User: The target is a RelE/ParE family toxin from Duganella, part of a type II toxin-antitoxin system, or possibly one domain of it.

Target sequence: MTLPITFDPAATADVVDAVHWYEGQRKGLGARFYAEMTRVVKLAAAHPLRYPLTQSDIRRISLHRFPYSIYFRVEPKRLVVLAVFHARRNPSRLTP

Starting antibody Fv: VH: QVQLQQSGAELARPGASVKLSCKATGYNFTTRAIQWVKQRPGQGMEWIGAIYPASGSARYTQKFKGKATLTADKSSSTAFMQLRSLASEDSAVYYCARFVWGFFPGTGTYWGQGTTLTVSS VL: QAVVTQESALTTSPGETVTLTCRSSTGAITDDNFVNWVQEKPDHLFTGLIGGDSFRFPGVPARFSGSLIGDKAALTITGAQTEDEAIYFCALLYIRDAVFGGGTKLTVL

Predicted starting complex, target first:
């Protein structure tokens, strides 16, 4: 069962900011970020209760190739993406 | 190179409104949110909220919902904060800032110089 | 609403190690709070020191380190210097709400 996905306007802004930043670093990198972010959100929507709670009713799923995490809430009829935040870890540590 | 230039000091009466500005230079204004912070003498700093210039969406801490309105003008690369129904507790220095919650190469934090608002009867 | 508490003032001496702390009224501080540390010097000179709990921003001296210790966030200055005399704020992210501590005035004598 895959829940419909809604982005909070603030989360949409997070994505736009990240895509623009990565595209400014290298042509095409923003698109790669967006593709992985999209795949990870869909994975969360397919298995929403498998991801850990952080505070209150908010869950987190992390990107593999980018130092970002997606914070979301599971509602009865949808998954709401609340934030797409840069992780605390050094990005170079994730890419040997 | 990144600069946040804020508008000058304001003197206002109780019940009035004021609109503070923050002009961004040295980067693409639409790529990062502009955040607003209140600092009163002898007290800590309070995060008011953020404006997301690409979408025009704003986010507020509960305390400032109804008090503050955040907007952005992409053509002038300027963020604005309107404060309404001014009272003495609104007297403070207000900063705009570009925070980075995590770290990644080439990104820093930047603060405006502050705008002093005095509300007096 | 979360309240973030810091020591109001600390005094140290040049060469000493000093640790500033940051505590949340809502429970333990975790890496999902994306703790930032900011230094304020005279004339409203703000410098970001630490982001994401423990990452020093470029140009920040190596004597500054951030960590999570128990339920708190900590800023440690290893080998304090006289120019480190300043006010230090922590900021915690609660998803879309950010909360600053009251600031710690560090005196270096």
């Amino acid at each position: 069962m895959t829940l419909p996905i809604t982005f909070d306007p603030a989360a949409t802004a997070d994505v736009v900011d990240a895509v623009h930043w990565y595209e400014g670093q290298r042509k095409g990198l923003g698109a790669r970020f967006y593709a992985e972010m999209t795949r990870v959100v869909k994975l969360a929507a397919a298995h929403p209760l498998r991801y850990p709670l952080t505070q209150s009713d908010i869950r987190r799923i992390s990107l593999h190739r980018f130092p970002y995490s997606i914070y979301f809430r599971v509602e009865p009829k949808r998954l709401v993406v609340l934030a797409v935040f840069h992780a605390r870890r050094n990005p170079s540590r994730l890419t040997p | 190179q990144v600069q946040l230039q804020q508008s000058g000091a304001e003197l206002a009466r109780p019940g009035a409104s004021v609109k503070l500005s923050c002009k961004a230079t040295g980067y693409n204004f639409t790529t990062r949110a502009i955040q607003w912070v209140k600092q009163r003498p002898g007290q800590g700093m309070e995060w008011i909220g953020a404006i997301y210039p690409a979408s025009g969406s704003a986010r507020y801490t509960q305390k400032f919902k109804g008090k503050a309105t955040l907007t952005a003008d992409k053509s002038s690369s300027t963020a604005f904060m309107q404060l309404r129904s001014l009272a003495s507790e609104d007297s403070a220095v207000y900063y705009c800032a570009r925070f980075v919650w995590g770290f990644f190469p080439g990104t820093g934090t930047y603060w405006g110089q502050g705008t002093t608002l005095t509300v007096s009867s | 609403q979360a309240v973030v508490t810091q020591e109001s003032a600390l005094t140290t001496s040049p060469g000493e190690t000093v640790t500033l702390t940051c505590r949340s009224s809502t429970g333990a501080i975790t890496d999902d709070n994306f703790v930032n540390w900011v230094q304020e010097k005279p004339d409203h000179l703000f410098t970001g020191l630490i982001g994401g709990d423990s990452f020093r921003f470029p140009g920040v001296p190596a004597r500054f380190s951030g960590s999570l210790i128990g339920d708190k966030a900590a800023l440690t200055i290893t080998g304090a210097q006289t120019e480190d005399e300043a006010i230090y704020f922590c900021a915690l992210l609660y998803i879309r709400d950010a909360v600053f501590g009251g600031g710690t005035k560090l005196t270096v004598l």

Where is the site?

Expert: It spans the target's helical Pro9 to Trp21 stretch, strand residues including Tyr71, Phe85 and His86, and nearby loops. Numbering is sequential along each chain. All structures and outcomes are model predictions, so experiments could disagree.

User: What happens with heavy T30Q and F104Y plus light D32Y and F55W?

Expert: Heavy Thr30 has no stable contact, while Phe104 rests on target Trp21 and His86. Light Asp32 forms a salt bridge with target Arg60 and a hydrogen bond with Tyr71; light Phe55 grazes target Arg88. Predicted affinity decreases sharply, and no reliable pose emerges. Losing the salt bridge may matter, but the mutations cannot be separated.

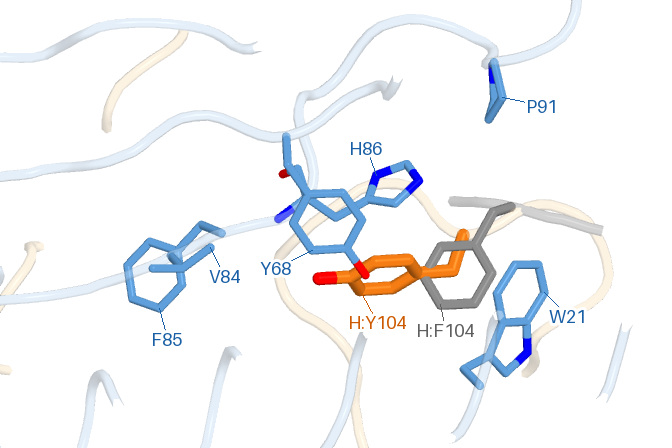
Heavy F104Y overlaid on the earlier pose near target Trp21 and His86, with the old side chain gray, the new orange and target residues blue. The close-ups each come from a single predicted structure, whose polar contacts are dashed; some don't hold up in repeat predictions, and the text doesn't count them.

User: And heavy T107I with light F55E?

Expert: Heavy Thr107 has no lasting contact, and light Phe55 only brushes target Arg88. The pair is predicted to be harmless, without benefit, so the baseline stays. Neither replacement engages the target, even with glutamate's negative charge.

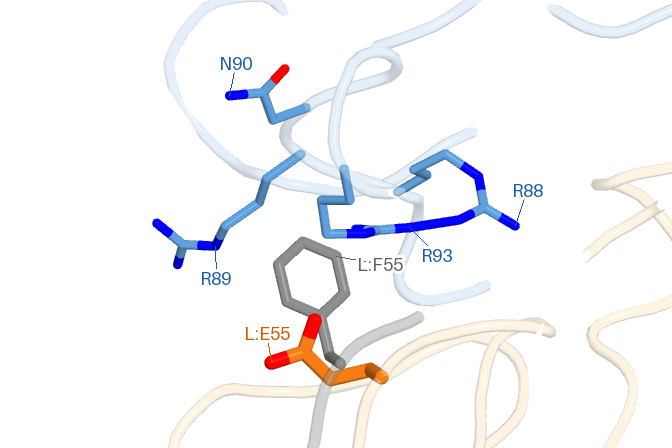
Light F55E near target Arg88 and Arg89.

User: What about heavy Y52M and A54M with light D32W and F34I?

Expert: Heavy Tyr52 lies against target Ala10; heavy Ala54 holds nothing. Light Asp32 pairs with target Arg60, and light Phe34 meets target Tyr71, Phe85 and His86. This variant is far less likely to bind, by the model, and its placement is uncertain. Removing both charge pairing and aromatic packing plausibly hurts.

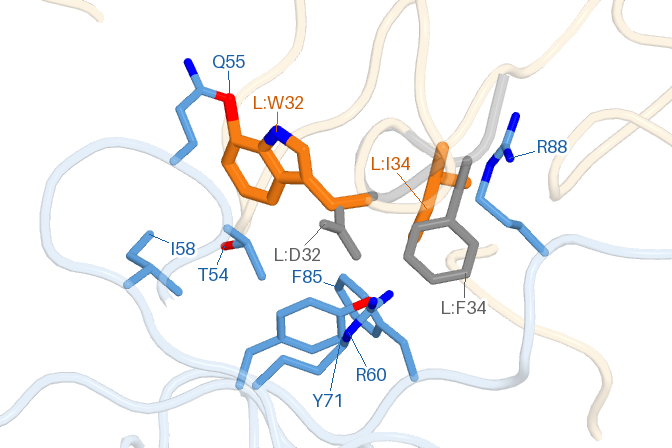
Light D32W and F34I near target Arg60, Tyr71 and Phe85.

User: How does heavy F104P fare alone?

Expert: This CDR-H3 phenylalanine contacts target Trp21 and His86. The mutation is predicted to boost binding and enters the baseline. Proline keeps the same partners, so contacts don't explain the gain; it may stiffen the loop in a useful shape.

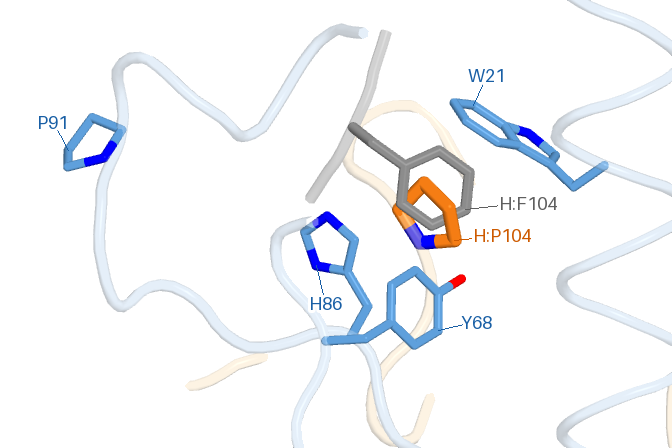
Heavy F104P beside target Trp21 and His86.

User: What does heavy G102L do?

Expert: Gly102, also in CDR-H3, makes a backbone-to-backbone hydrogen bond with target His86. The variant is predicted to bind worse and is dropped. Leucine reaches target Phe85 but loses that bond, suggesting its bulk keeps the backbones apart.

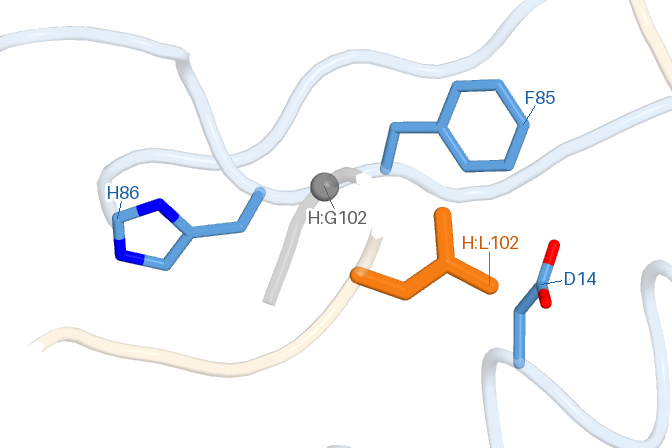
Heavy G102L beside target Phe85 and His86.

User: And heavy V100H with light S54N?

Expert: Heavy Val100 lacks a stable contact, and light Ser54 skims target Arg88. Predicted affinity increases, and both join the baseline. Neither new residue holds the target, and light Asp53 loses its salt bridge to target Arg88, so the contacts leave this gain unexplained.

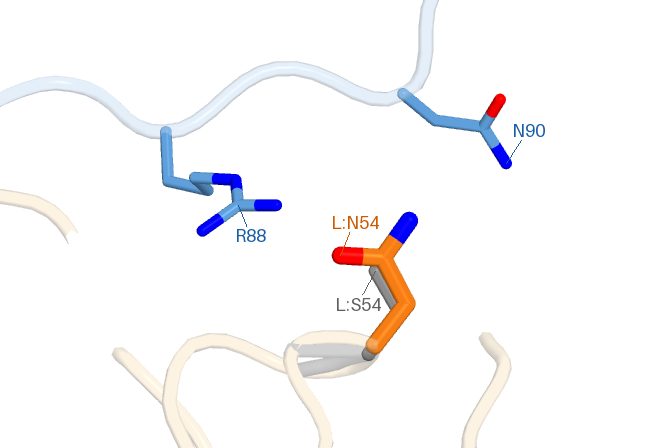
Light S54N near target Arg88 and Asn90.

User: What about heavy G102S with light R96Y?

Expert: Heavy Gly102 bonds to target His86. Light Arg96, in CDR-L3, forms a salt bridge with target Asp14, bonds to Leu82's backbone and touches Ala10 and Phe85. The pair is predicted to diminish binding greatly, leaving no dependable pose. Perhaps nothing here compensates for the lost arginine.

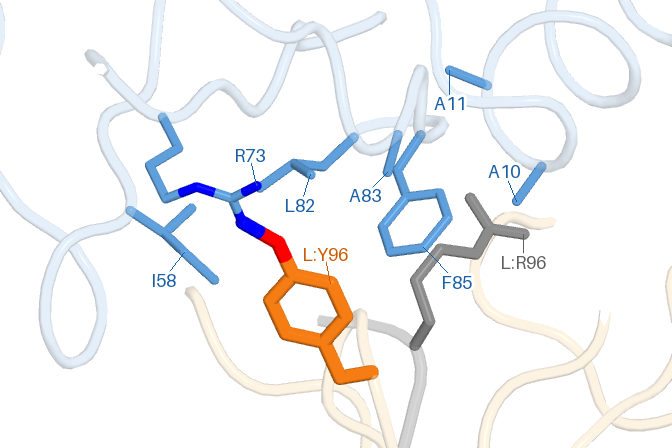
Light R96Y near target Ala10, Leu82 and Phe85.

User: How about heavy T31A with light D32R, F34S and R96G?

Expert: Heavy Thr31 grazes target Ala13 and Asp17. Light Asp32, Phe34 and Arg96 engage target Arg60, Phe85 and Asp14, respectively. The set is predicted to be very harmful, and the pose is unresolved. The new light Arg32 could repel target Arg60, while serine and glycine probably leave gaps.

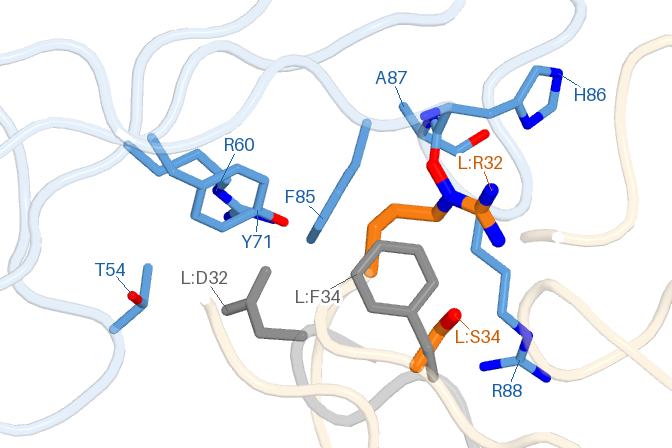
Light D32R and F34S near target Arg60, Tyr71 and Phe85.

User: What comes of heavy T107H with light D53T, L93Y and R96Y?

Expert: Heavy Thr107 and light Asp53 have no steady partners. Light Leu93 touches target Phe85, and light Arg96 pairs with target Asp14. This design is predicted to bind better and becomes the baseline.

The pose shifts. Heavy His107 hydrogen-bonds to target Asp17, light Tyr93 keeps the Phe85 contact, and light Thr53 stays free. Light Tyr96 bonds to target Asp57 and Arg73, its ring against Ile58 and Leu82. Heavy His100 and Arg59 now bond to target Asp14 and Leu82's backbone, respectively. Taking over the old arginine's jobs may be why R96Y works in this setting, though no mutation earns sole credit.

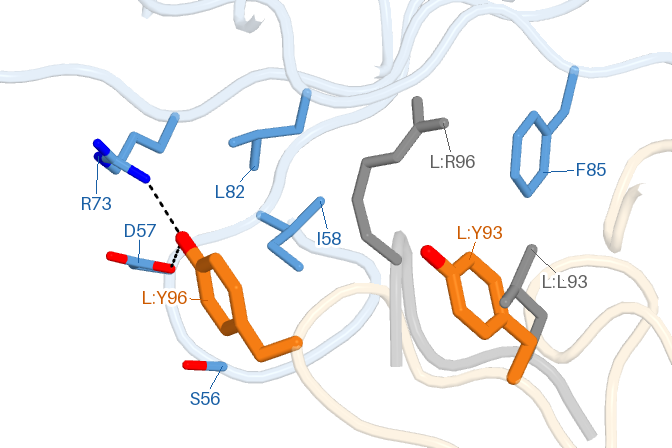
Light R96Y and L93Y near target Asp57, Arg73 and Phe85, with the old binder overlaid on the new pose.

User: And heavy S57M with light D32Y?

Expert: Heavy Ser57 sits against target Pro9; light Asp32 holds target Arg60 and Tyr71. Predicted affinity decreases steeply, so the baseline stands. The antibody adopts a different pose, with heavy Met57 on target Glu23 and light Tyr32 among target Ile5, Phe7 and Val41. This suggests the aspartate helps fix the original orientation.

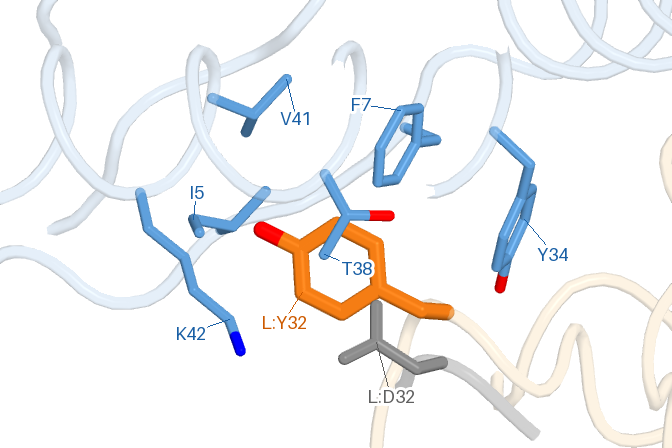
Light D32Y near target Ile5, Phe7 and Val41, with the old binder overlaid on the new pose.

User: What does light G52A do?

Expert: This CDR-L2 glycine makes no stable target contact. Predicted affinity is essentially unchanged, and the mutation is not kept. Alanine makes none either, so its methyl group probably has nothing to reach.

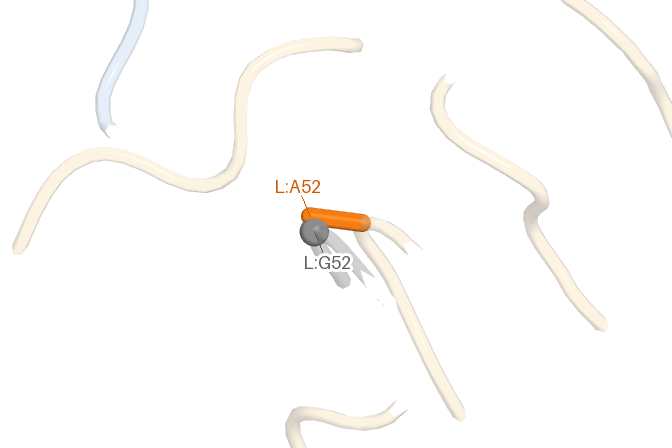
Light G52A, with no target residue close enough to draw.

User: What about heavy G102S with heavy F103S?

Expert: Gly102 bonds to the backbone of target His86, which Phe103 only brushes. The pair is predicted to be helpful and joins the baseline. Ser102 retains a bond to that backbone and nestles against target Phe85 and His86, while Ser103 stays marginal. Serine seems small enough to add packing without breaking the bond. Either mutation could contribute, and the earlier loss with G102S shows that context matters.

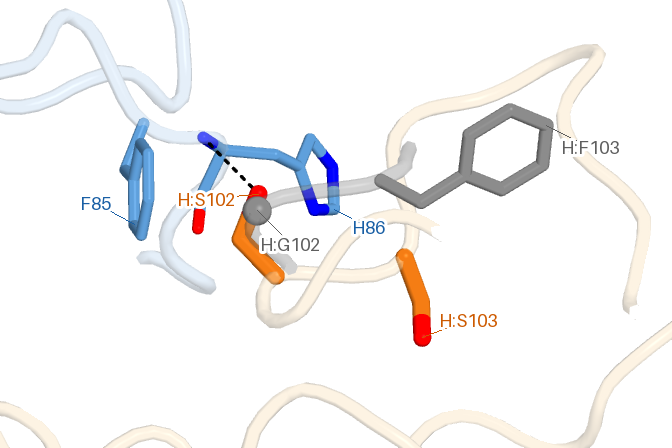
Heavy G102S and F103S beside target Phe85 and His86.

User: And heavy S55V?

Expert: Ser55, in CDR-H2, lightly touches target Pro9. The variant is predicted to bind about equally well, so the baseline stays. Valine settles against target Pro9, Thr12 and Ala13, but extra contact on this helix apparently adds little.

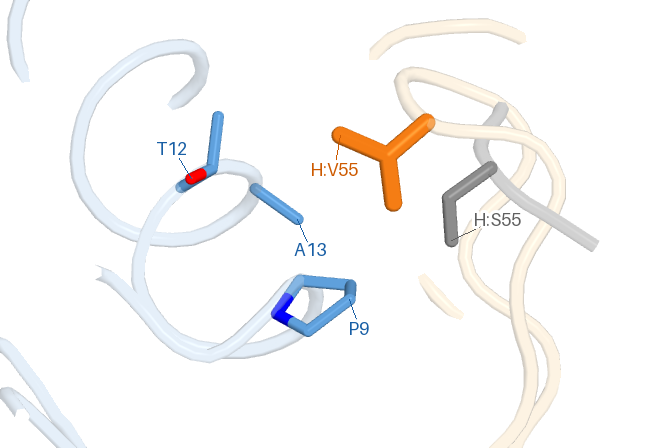
Heavy S55V beside target Pro9, Thr12 and Ala13.

User: How do heavy R59T and S102Y fare with light F34Y and Y94E?

Expert: Heavy Arg59 pairs with target Asp8 and bonds to Leu82's backbone; heavy Ser102 bonds to target His86. Light Phe34 meets target Tyr71 and Phe85, and light Tyr94 holds target Gln55. The variant is predicted to bind much worse.

Heavy Tyr102 bonds to target Asp14 instead of His86, while heavy His100 loses its Asp14 bond. Heavy Thr59 loses contact, and light Glu94 hardly reaches target Gln55. Light Tyr34 gains a bond to target Tyr71, but the losses seem to outweigh it.

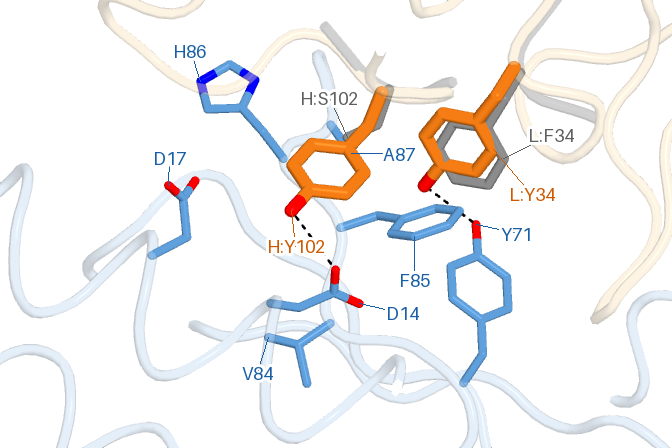
Light F34Y and heavy S102Y near target Asp14, Tyr71 and Phe85.

User: What about heavy S55D, S57Y and S102L with light Y96K?

Expert: Heavy Ser55 and Ser57 lie by target Pro9, heavy Ser102 bonds to target His86, and light Tyr96 bonds to target Asp57 and Arg73. By the model, this set is much less likely to bind, and no trustworthy pose appears. Leucine at heavy 102 is already unfavorable on an earlier baseline, and lysine might repel target Arg73.

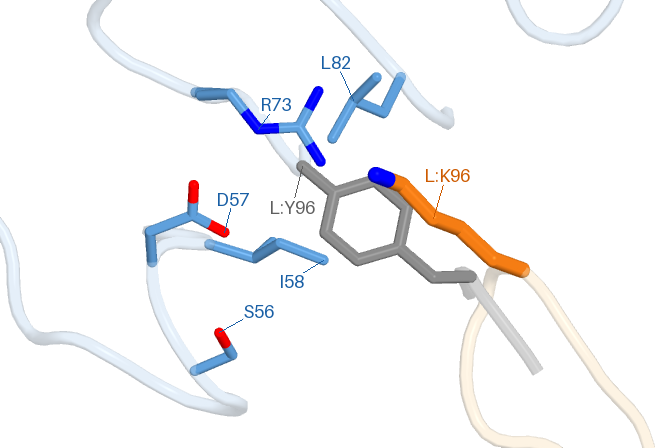
Light Y96K near target Asp57, Ile58 and Arg73.

User: And heavy R59N with light I29S, T53L and Y94F?

Expert: Heavy Arg59 pairs with target Asp8, and light Tyr94 contacts target Gln55. Light Ile29 and Thr53 skim target Arg93 and Ser92, respectively. These mutations are predicted to diminish binding severely, with no settled pose. Asparagine, short and neutral, cannot supply the salt bridge, which is one possible cause.

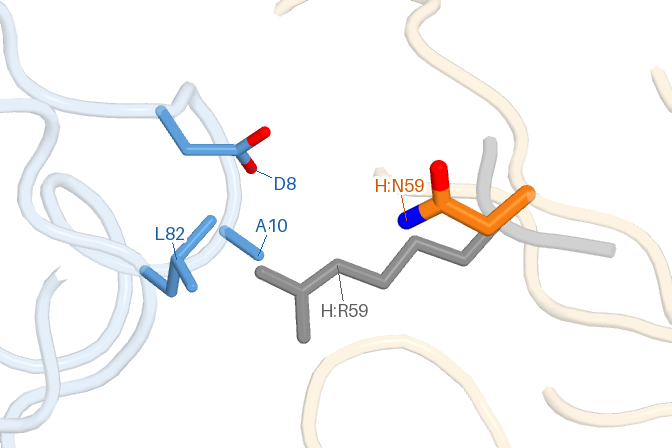
Heavy R59N overlaid on the earlier pose near target Asp8, Ala10 and Leu82.

User: What does heavy S102I do?

Expert: Ser102 lies against target Phe85 and His86, bonding to the latter's backbone. Predicted affinity decreases drastically. Isoleucine touches both residues but lacks the bond, and heavy Pro104 loses its contact with target His86. Like leucine and tyrosine, it seems too bulky here.

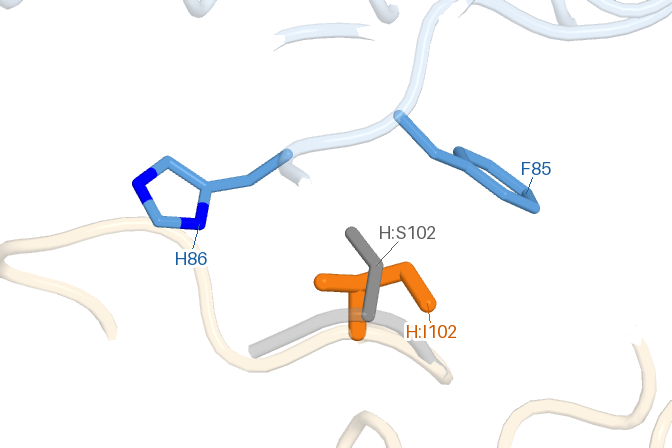
Heavy S102I beside target Phe85 and His86.

User: Which design comes out best overall?

Expert: The baseline from round twelve, carrying heavy V100H, G102S, F103S, F104P and T107H with light D53T, S54N, L93Y and R96Y. It is predicted to bind far better than the start, with a confidently modelled interface.

Its sequence: VH: QVQLQQSGAELARPGASVKLSCKATGYNFTTRAIQWVKQRPGQGMEWIGAIYPASGSARYTQKFKGKATLTADKSSSTAFMQLRSLASEDSAVYYCARFHWSSPPGHGTYWGQGTTLTVSS VL: QAVVTQESALTTSPGETVTLTCRSSTGAITDDNFVNWVQEKPDHLFTGLIGGTNFRFPGVPARFSGSLIGDKAALTITGAQTEDEAIYFCALYYIYDAVFGGGTKLTVL

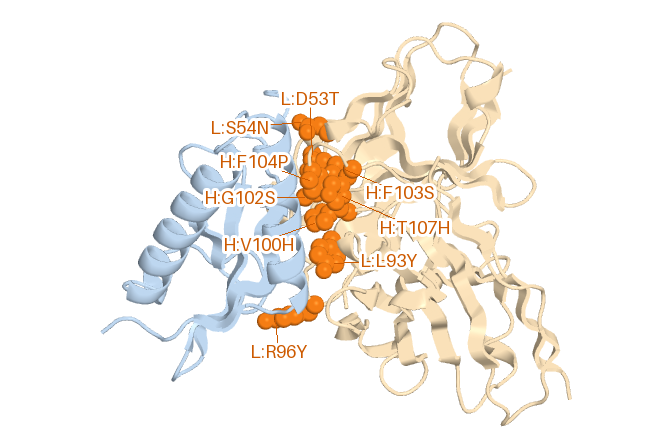
The final complex, with the target pale blue, the binder pale orange and side chains differing from the start as orange spheres.

User: What does this target want from a binder?

Expert: The predictions favor aromatic packing around target Phe85, supplied by light Phe34 and Tyr93, with light Ile95 against target Ile58, Tyr71 and Leu82. Beside target His86, they favor a small residue at heavy 102 that preserves the hydrogen bond, and proline at heavy 104.

Around that core, the favored design matches polar partners: light Asp32 with target Arg60 and Tyr71, heavy Arg59 with target Asp8, heavy His100 and His107 with target Asp14 and Asp17, and light Tyr96 with target Asp57 and Arg73. Most of these assignments rest on combined mutations, so individual contributions remain uncertain.

The clearest thing to avoid is bulk at heavy 102. Every variant replacing light Asp32, light Phe34 or heavy Arg59 is also predicted to bind much worse, though always alongside other mutations. Simply adding contact near target Pro9 brings no predicted gain.